# Mutations in a minibinder against DNA polymerase III subunit chi

The target was DNA polymerase III subunit chi from Alteromonas.

Target sequence: MPQVVFYQLVDSDNGVTAKASRLIADAYANKQKISVLCDTKAQAEQVDELLWQLPADRFVPHNLYGEGPPSGTPVEICWQPQQVARRQMVVNVGSGMIPSPNNHRKIIDFVPVDEKAKQAARVRYKNYQQAGCSMQFQSASS

Starting binder sequence: MRDILRYVRKFERRVEGEYDTDFFDEVYEVVRDGDVRSLGEVLRRLAKEFDVPLVRDFLEYLLKLLSR

Co-folded model of the target and the binder:
């Protein structure tokens, strides 16, 4: 049964792509293979660019879907649901639900600062819960 | 080979001011000459010479790109 963790964002996070990129780098340091789902290729390219900079002391091998070495990398960045491979962890930067949540051990999602995006996150939370996922929430003060 | 140069330039911008990147001059020369076997040997040697995890991680990534 997949674990879904929603992270509450604050303004100091500099948006969802910056927060997600830091979480991705941490997961890579813990030897996780990661898929990232974005809403658009432009958003995926933002994550790609941030991973060239983060973390400060390591280079996280990563690729946009359809690119990279033949053996793949530990971080594959997608912008269409059908591009998401079976990996231990999926980080949802986008506004839609991760497809087939049972394909993953852990799903990372976010509660953005923007009120419209918060409502979309609430819908995703309920959808994961109705799908039988184990739900967790990380407040900004944790 | 063309992707290699793009990534090396991008990595240089990231580490500019923290590390001396003159060691990439040899990479540029070998790529310019189109010698894929020499490029793999150069990258492996550089990865051993630099005991800086950031640089080693990047050089290992380049080596995986060459295995295509």
């Amino acid at each position: 049964m997949p674990q879904v963790v929603f992270y509450q964002l604050v303004d100091s996070d500099n948006g969802v792509t910056a927060k997600a990129s830091r979480l991705i780098a941490d997961a890579y340091a813990n030897k996780q293979k990661i898929s990232v789902l974005c809403d658009t290729k432009a958003q995926a390219e933002q994550v790609d660019e941030l991973l060239w900079q983060l973390p400060a002391d390591r280079f996280v091998p990563h690729n946009l879907y359809g690119e990279g070495p033949p053996s793949g990398t530990p971080v594959e960045i997608c912008w269409q649901p059908q591009q998401v491979a079976r990996r231990q962890m999926v980080v949802n930067v986008g506004s839609g639900m991760i497809p087939s949540p049972n394909n993953h051990r852990k799903i990372i999602d976010f509660v953005p600062v923007d009120e419209k995006a918060k409502q979309a996150a609430r819908v995703r939370y309920k959808n994961y819960q109705q799908a039988g996922c184990s739900m967790q929430f990380q407040s900004a003060s944790s | 080979m063309r992707d290699i140069l793009r990534y090396v330039r991008k990595f240089e911008r990231r580490v500019e001011g923290e590390y001396d990147t003159d060691f990439f001059d040899e990479v540029y020369e070998v790529v310019r000459d189109g010698d894929v076997r020499s490029l793999g040997e150069v990258l492996r040697r550089l990865a051993k010479e630099f005991d800086v995890p950031l640089v080693r991680d990047f050089l290992e990534y380049l080596l995986k790109l060459l295995s295509r």

Every structure and outcome described here was predicted by computation, and none was measured.

## Asp3Phe and Arg14Lys

The mutant combining Asp3Phe and Arg14Lys, both in the binder's first helix, scored above the starting design and became the running best. Asp3 had made no lasting contact, whereas Phe3 lay against the target's Gly68, Pro69 and Pro70, a loop suited to a nonpolar ring. Lys14 kept hydrogen bonds to the target backbone at Trp52, Pro55 and Arg58, but lost Ala56 and Gln53. As the binder repositioned, its Tyr7 gained hydrogen bonds to target His62 and Asn63, and its Asp57 lost a salt bridge to target Arg58. Neither mutation could be credited alone.

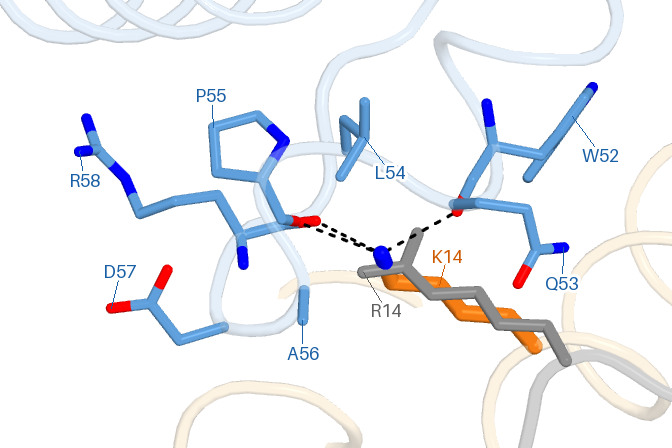
Arg14Lys beside target Trp52 through Arg58, with the old side chain gray, the new one orange and target residues blue. In every panel, a dashed line is a polar contact in that particular model; the discussion ignores those that don't recur across predictions.

## Leu54Ile and Tyr61Phe

Together, Leu54Ile and Tyr61Phe in the fourth helix were computed to be unfavorable. Ile54 still met target Arg58 and Phe59, while Phe61 kept target Phe59 and Pro61 and added Thr73. The cost may have been indirect, since the binder's Tyr7 lost touch with target Phe59 and its hydrogen bond to Asn63.

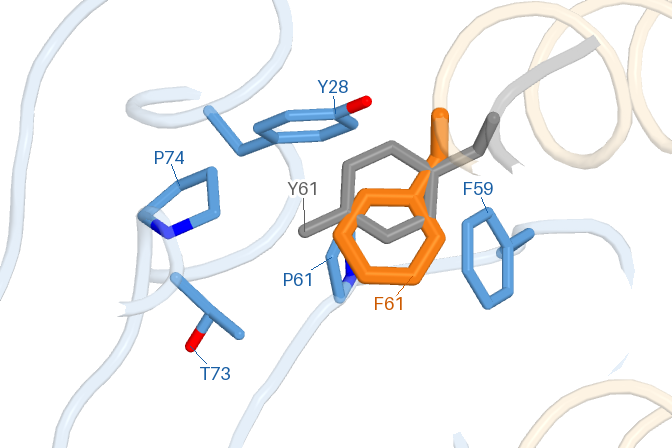
Tyr61Phe with target Phe59, Pro61 and Thr73.

## Tyr7His

Tyr7His scored far below the running best. Tyr7 had rested against target Trp52, Phe59 and Asn63 while hydrogen bonding to Asn63 and the His62 backbone. With histidine, the binder could not be placed reliably, suggesting that the smaller, more polar ring could not serve both roles.

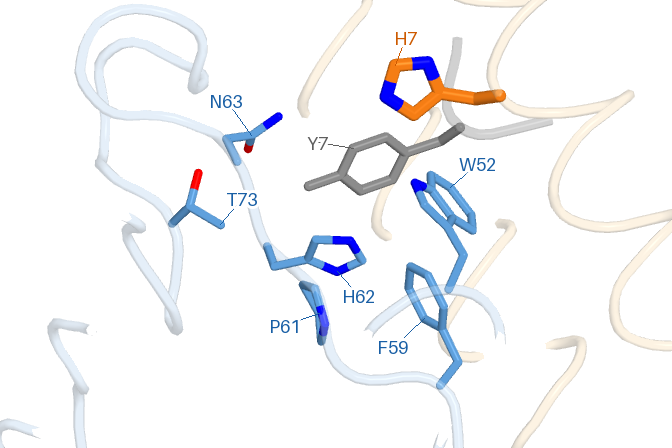
Tyr7His with target Trp52, Phe59, His62 and Asn63.

## Tyr7Met and Arg68Gln

Pairing Tyr7Met with Arg68Gln left the score essentially unchanged, and the running best stood. Met7 preserved nonpolar contact with target Trp52 and Phe59 but gave up tyrosine's hydrogen bonds. At the binder's C-terminus, Gln68 hydrogen bonded to target Ser71, which arginine had only leaned against. A loss and a gain may have cancelled.

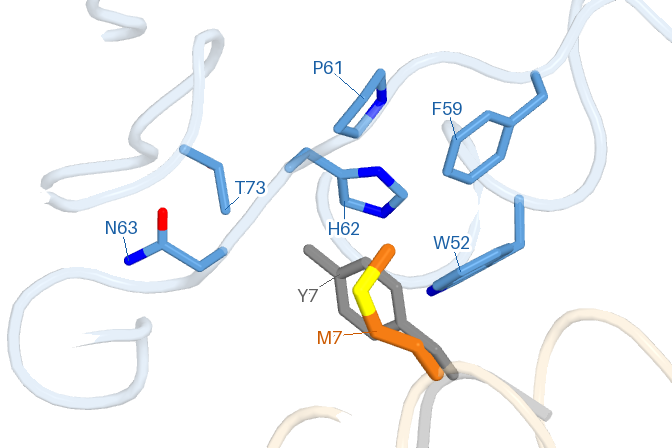
Tyr7Met near target Trp52 and Phe59.

## Tyr7Met and Leu54Ile

Combined with Leu54Ile, Tyr7Met was computed to be unfavorable. Met7 touched target Trp52, Phe59 and Pro61, and Ile54 added target Asp57, but the binder's Leu65 left target Pro69. Tyrosine's hydrogen bonds were again missing, this time with no new bond to Ser71.

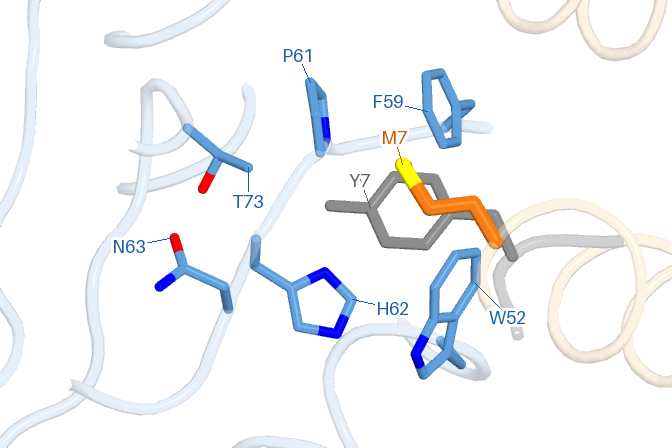
Tyr7Met among target Trp52, Phe59 and Pro61.

## Tyr7Gln and Leu63Glu

The Tyr7Gln and Leu63Glu mutant scored far below the running best. Of tyrosine's partners, Gln7 retained only target Trp52, so a polar group did not itself restore the hydrogen bonds. Binder position 63 stayed clear of the target either way, although a charge there might have unsettled the fourth helix.

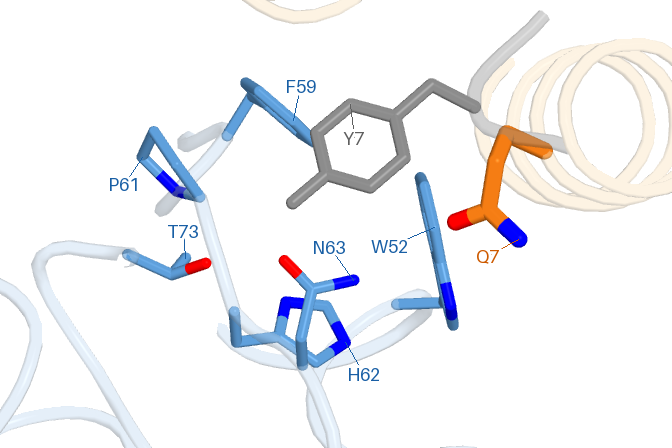
Tyr7Gln with target Trp52, His62 and Asn63.

## Phe3Gln and Arg68Ala

Phe3Gln with Arg68Ala was computed to be unfavorable. Gln3 only grazed target Asn63 and Pro69, where phenylalanine had covered Gly68 through Pro70. Ala68 no longer reached target Ser71, and the binder's Leu65 lost target Pro69. Both mutations thus reduced coverage of the same loop, a plausible cause.

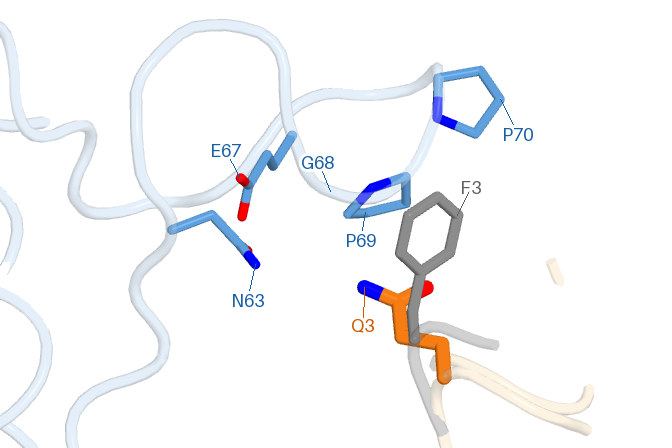
Phe3Gln beside target Asn63, Gly68, Pro69 and Pro70.

## Arg6Glu and Leu54Gly

Introducing Arg6Glu and Leu54Gly was computed to be strongly unfavorable. The charge reversal removed a salt bridge to target Asp48, and the binder's Lys10 also lost its bridge to target Glu49. Gly54 merely brushed target Asp57, Arg58 and Phe59, where leucine had fitted against the last two. Repulsion, lost packing and a more flexible helix could all have contributed.

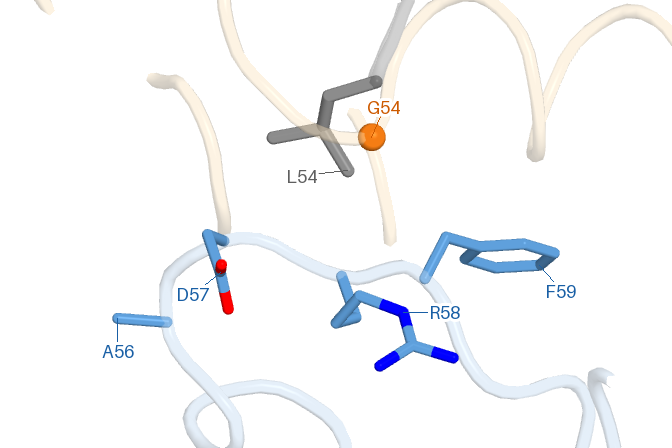
Leu54Gly beside target Asp57, Arg58 and Phe59.

## Leu54Ile and Arg68Gln

With Leu54Ile and Arg68Gln, the mutant scored above the running best and replaced it. Ile54 extended leucine's contacts with target Arg58 and Phe59 to Asp57, and Gln68 again hydrogen bonded to target Ser71. Unlike the earlier mutants carrying either change, this one kept both binder tyrosines, 7 and 61, which may have let small gains show.

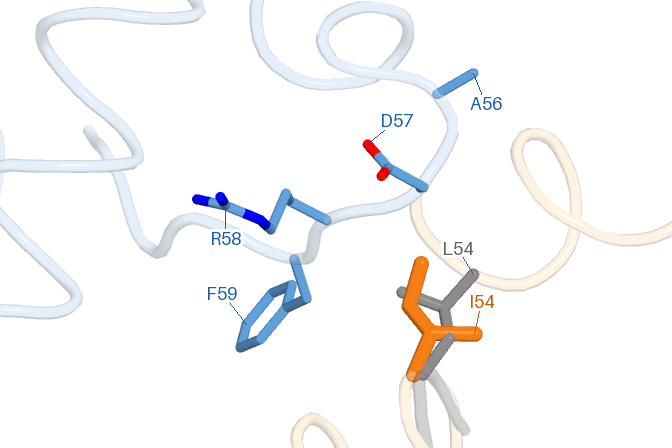
Leu54Ile alongside target Asp57, Arg58 and Phe59.

## Tyr7His and Leu65Ser

Tyr7His together with Leu65Ser scored far below the new running best. His7 kept target Trp52 and a hydrogen bond to Asn63 but lost Phe59, Pro61 and His62. Ser65 only skimmed target Pro69, against which leucine had rested, and the binder's Gln68 lost its bond to target Ser71. Both smaller side chains probably left nonpolar surface uncovered.

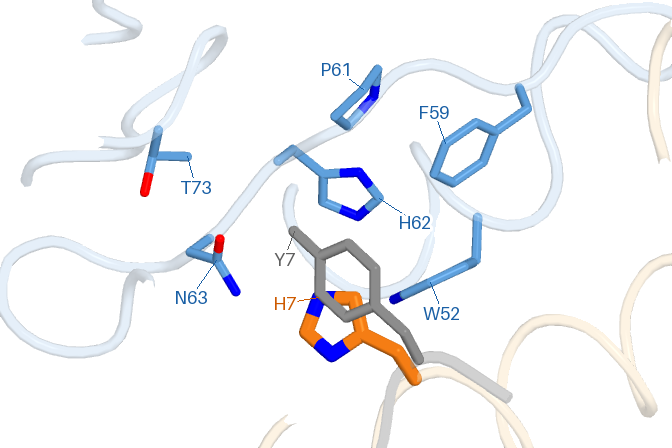
Tyr7His among target Trp52, Phe59, Pro61 and Asn63.

## Tyr7Phe and Ile54Thr

The combination of Tyr7Phe and Ile54Thr was computed to be unfavorable. Lacking the hydroxyl, Phe7 made no hydrogen bonds and touched only target Trp52. Thr54 kept target Arg58 and Phe59 and hydrogen bonded to the target's Asp57 backbone, which apparently did not compensate.

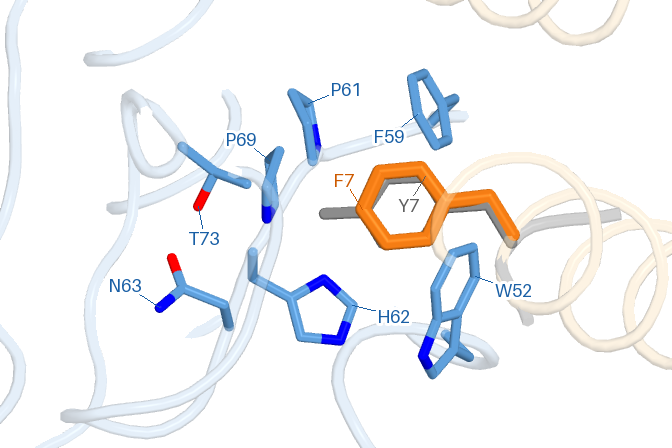
Tyr7Phe with target Trp52, His62 and Asn63.

## Tyr7Asn and Phe11Leu

The mutant bearing Tyr7Asn and Phe11Leu scored far below the running best. Both original rings had contacted target Phe59, and without them no dependable binding arrangement was predicted. The first helix may have lost its aromatic footing, though the two effects could not be separated.

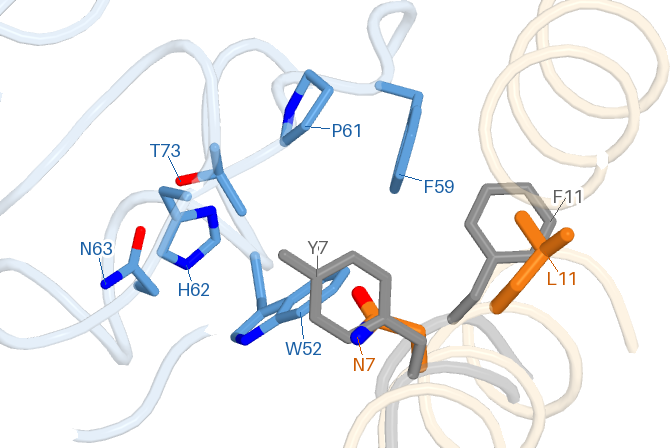
Tyr7Asn and Phe11Leu with target Trp52 and Phe59.

## Val27Leu

On its own, Val27Leu was computed to be favorable and was carried forward into the running best. Neither residue at this position in the second helix maintained contact with the target, so the interface offered no explanation. Leucine's greater helix propensity might have stabilized the binder.

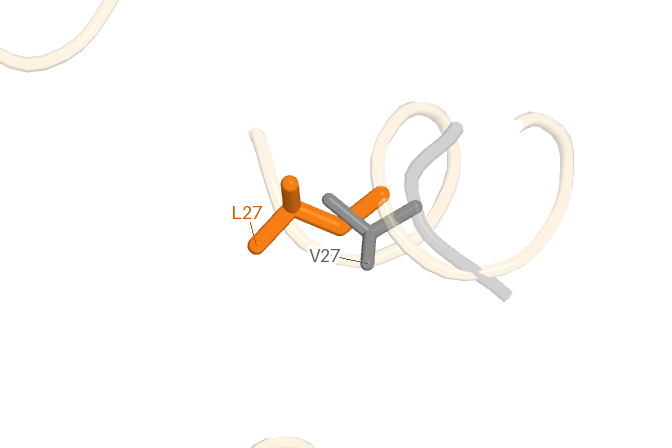
Val27Leu, with no target residue near enough to be drawn.

## Arg6Lys and Tyr7Met

Arg6Lys paired with Tyr7Met scored below the running best. Lys6 kept the salt bridge to target Asp48 and added one to Glu67. Met7 held target Trp52, Phe59 and Pro61 but lost His62 and Asn63, and those missing hydrogen bonds seemed the likelier cause.

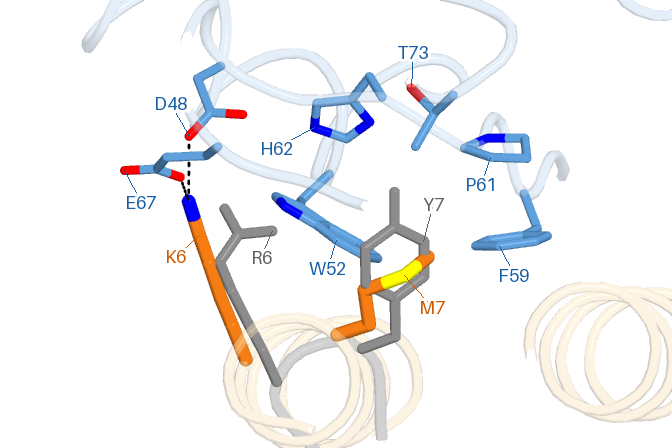
Tyr7Met and Arg6Lys with target Asp48, Trp52, Phe59 and Glu67.

## Phe3His and Tyr7Phe

Phe3His and Tyr7Phe were jointly computed to be strongly unfavorable. His3 hydrogen bonded to the target's Gly68 backbone and stayed against Pro69, but lost Pro70. Phe7 again retained only target Trp52. One new bond apparently could not offset the losses at both positions.

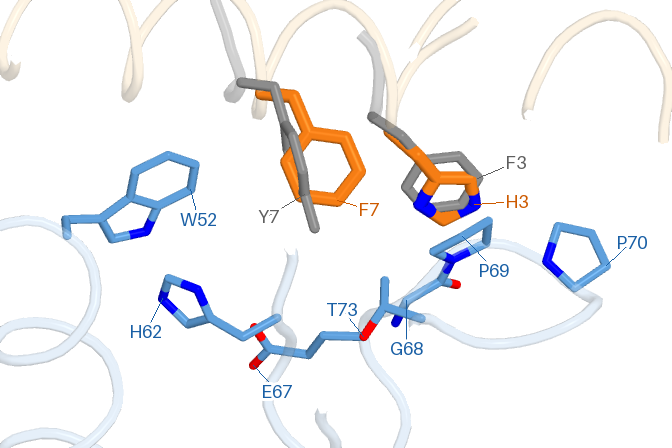
Tyr7Phe and Phe3His with target Trp52, Gly68, Pro69 and Pro70.

## Phe3Tyr and Tyr7Lys

With Phe3Tyr and Tyr7Lys, the design scored below the running best. Tyr3 left the target's proline loop to hydrogen bond with Asn63, while Lys7 touched only target Trp52. The binder settled differently, its Tyr61 also bonding to target Asn63 and its Arg6 losing target Asp48. New partners for Asn63 did not seem to replace the original arrangement.

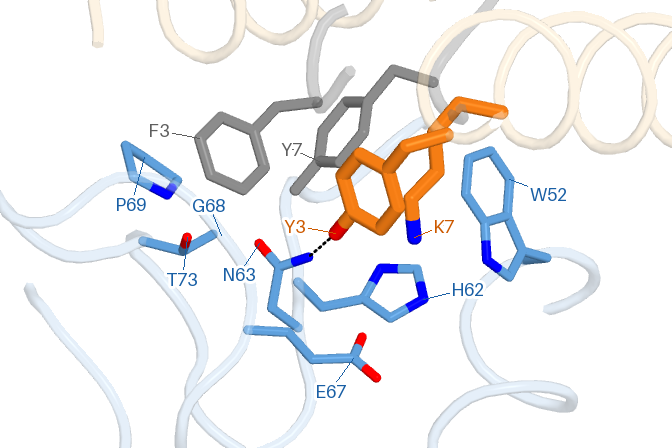
Tyr7Lys and Phe3Tyr with target Trp52, Asn63 and Pro69.

## Tyr7Phe and Phe58Tyr

Tyr7Phe with Phe58Tyr was computed to be strongly unfavorable. Here Phe7 kept target Trp52, Phe59 and Pro61, but again formed no hydrogen bonds. The binder's Tyr58 touched target Phe59 just as phenylalanine had. The lost bonds and a possibly ill-accommodated new hydroxyl may both have mattered, but the contacts did not explain so large a drop.

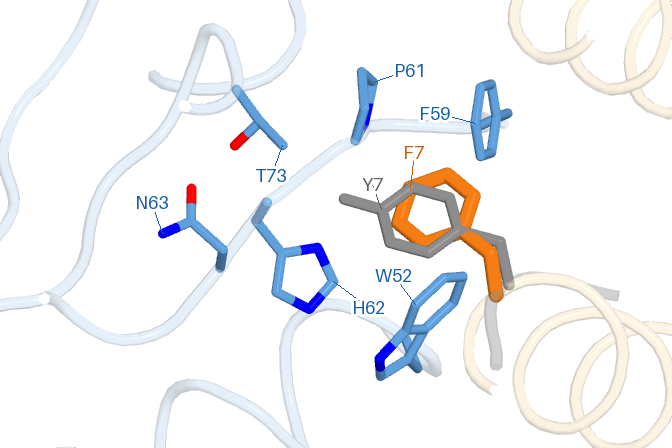
Tyr7Phe among target Trp52, Phe59, Pro61, His62 and Asn63.

## What the predictions favored

The best design carried Asp3Phe, Arg14Lys, Val27Leu, Leu54Ile and Arg68Gln. It scored far above the starting design, and its interface was predicted with confidence.

Final binder sequence: MRFILRYVRKFERKVEGEYDTDFFDELYEVVRDGDVRSLGEVLRRLAKEFDVPIVRDFLEYLLKLLSQ

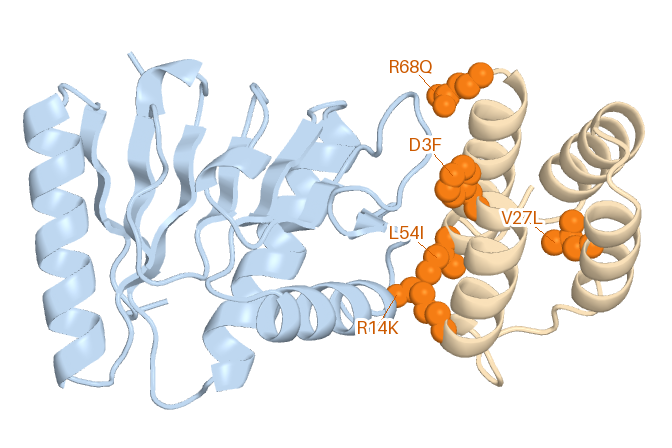
The final complex, with the target pale blue, the binder pale orange and side chains differing from the start as orange spheres.

The predictions favored tyrosine at binder position 7, where it combined contact with target Trp52, Phe59 and Pro61 with hydrogen bonds to His62 and Asn63. No mutant replacing it scored above the running best, and only one, with methionine, drew level. Target Phe59 was further surrounded by the binder's Phe11, Ile54, Phe58 and Tyr61, suggesting a need for bulky, largely nonpolar side chains.

At the edges, the models favored phenylalanine at binder position 3 against target Gly68 through Pro70, and glutamine at 68 bonding to target Ser71. Positive side chains at binder positions 6 and 10 matched target Asp48 and Glu49, while one at 14 bonded to the target backbone around Pro55. Leucine at binder position 27 helped from outside the interface.

Besides replacing Tyr7, the changes to avoid appeared to be a negative charge at binder position 6 and small or more polar residues at 3, 54 and 65, although these were only tested alongside other mutations.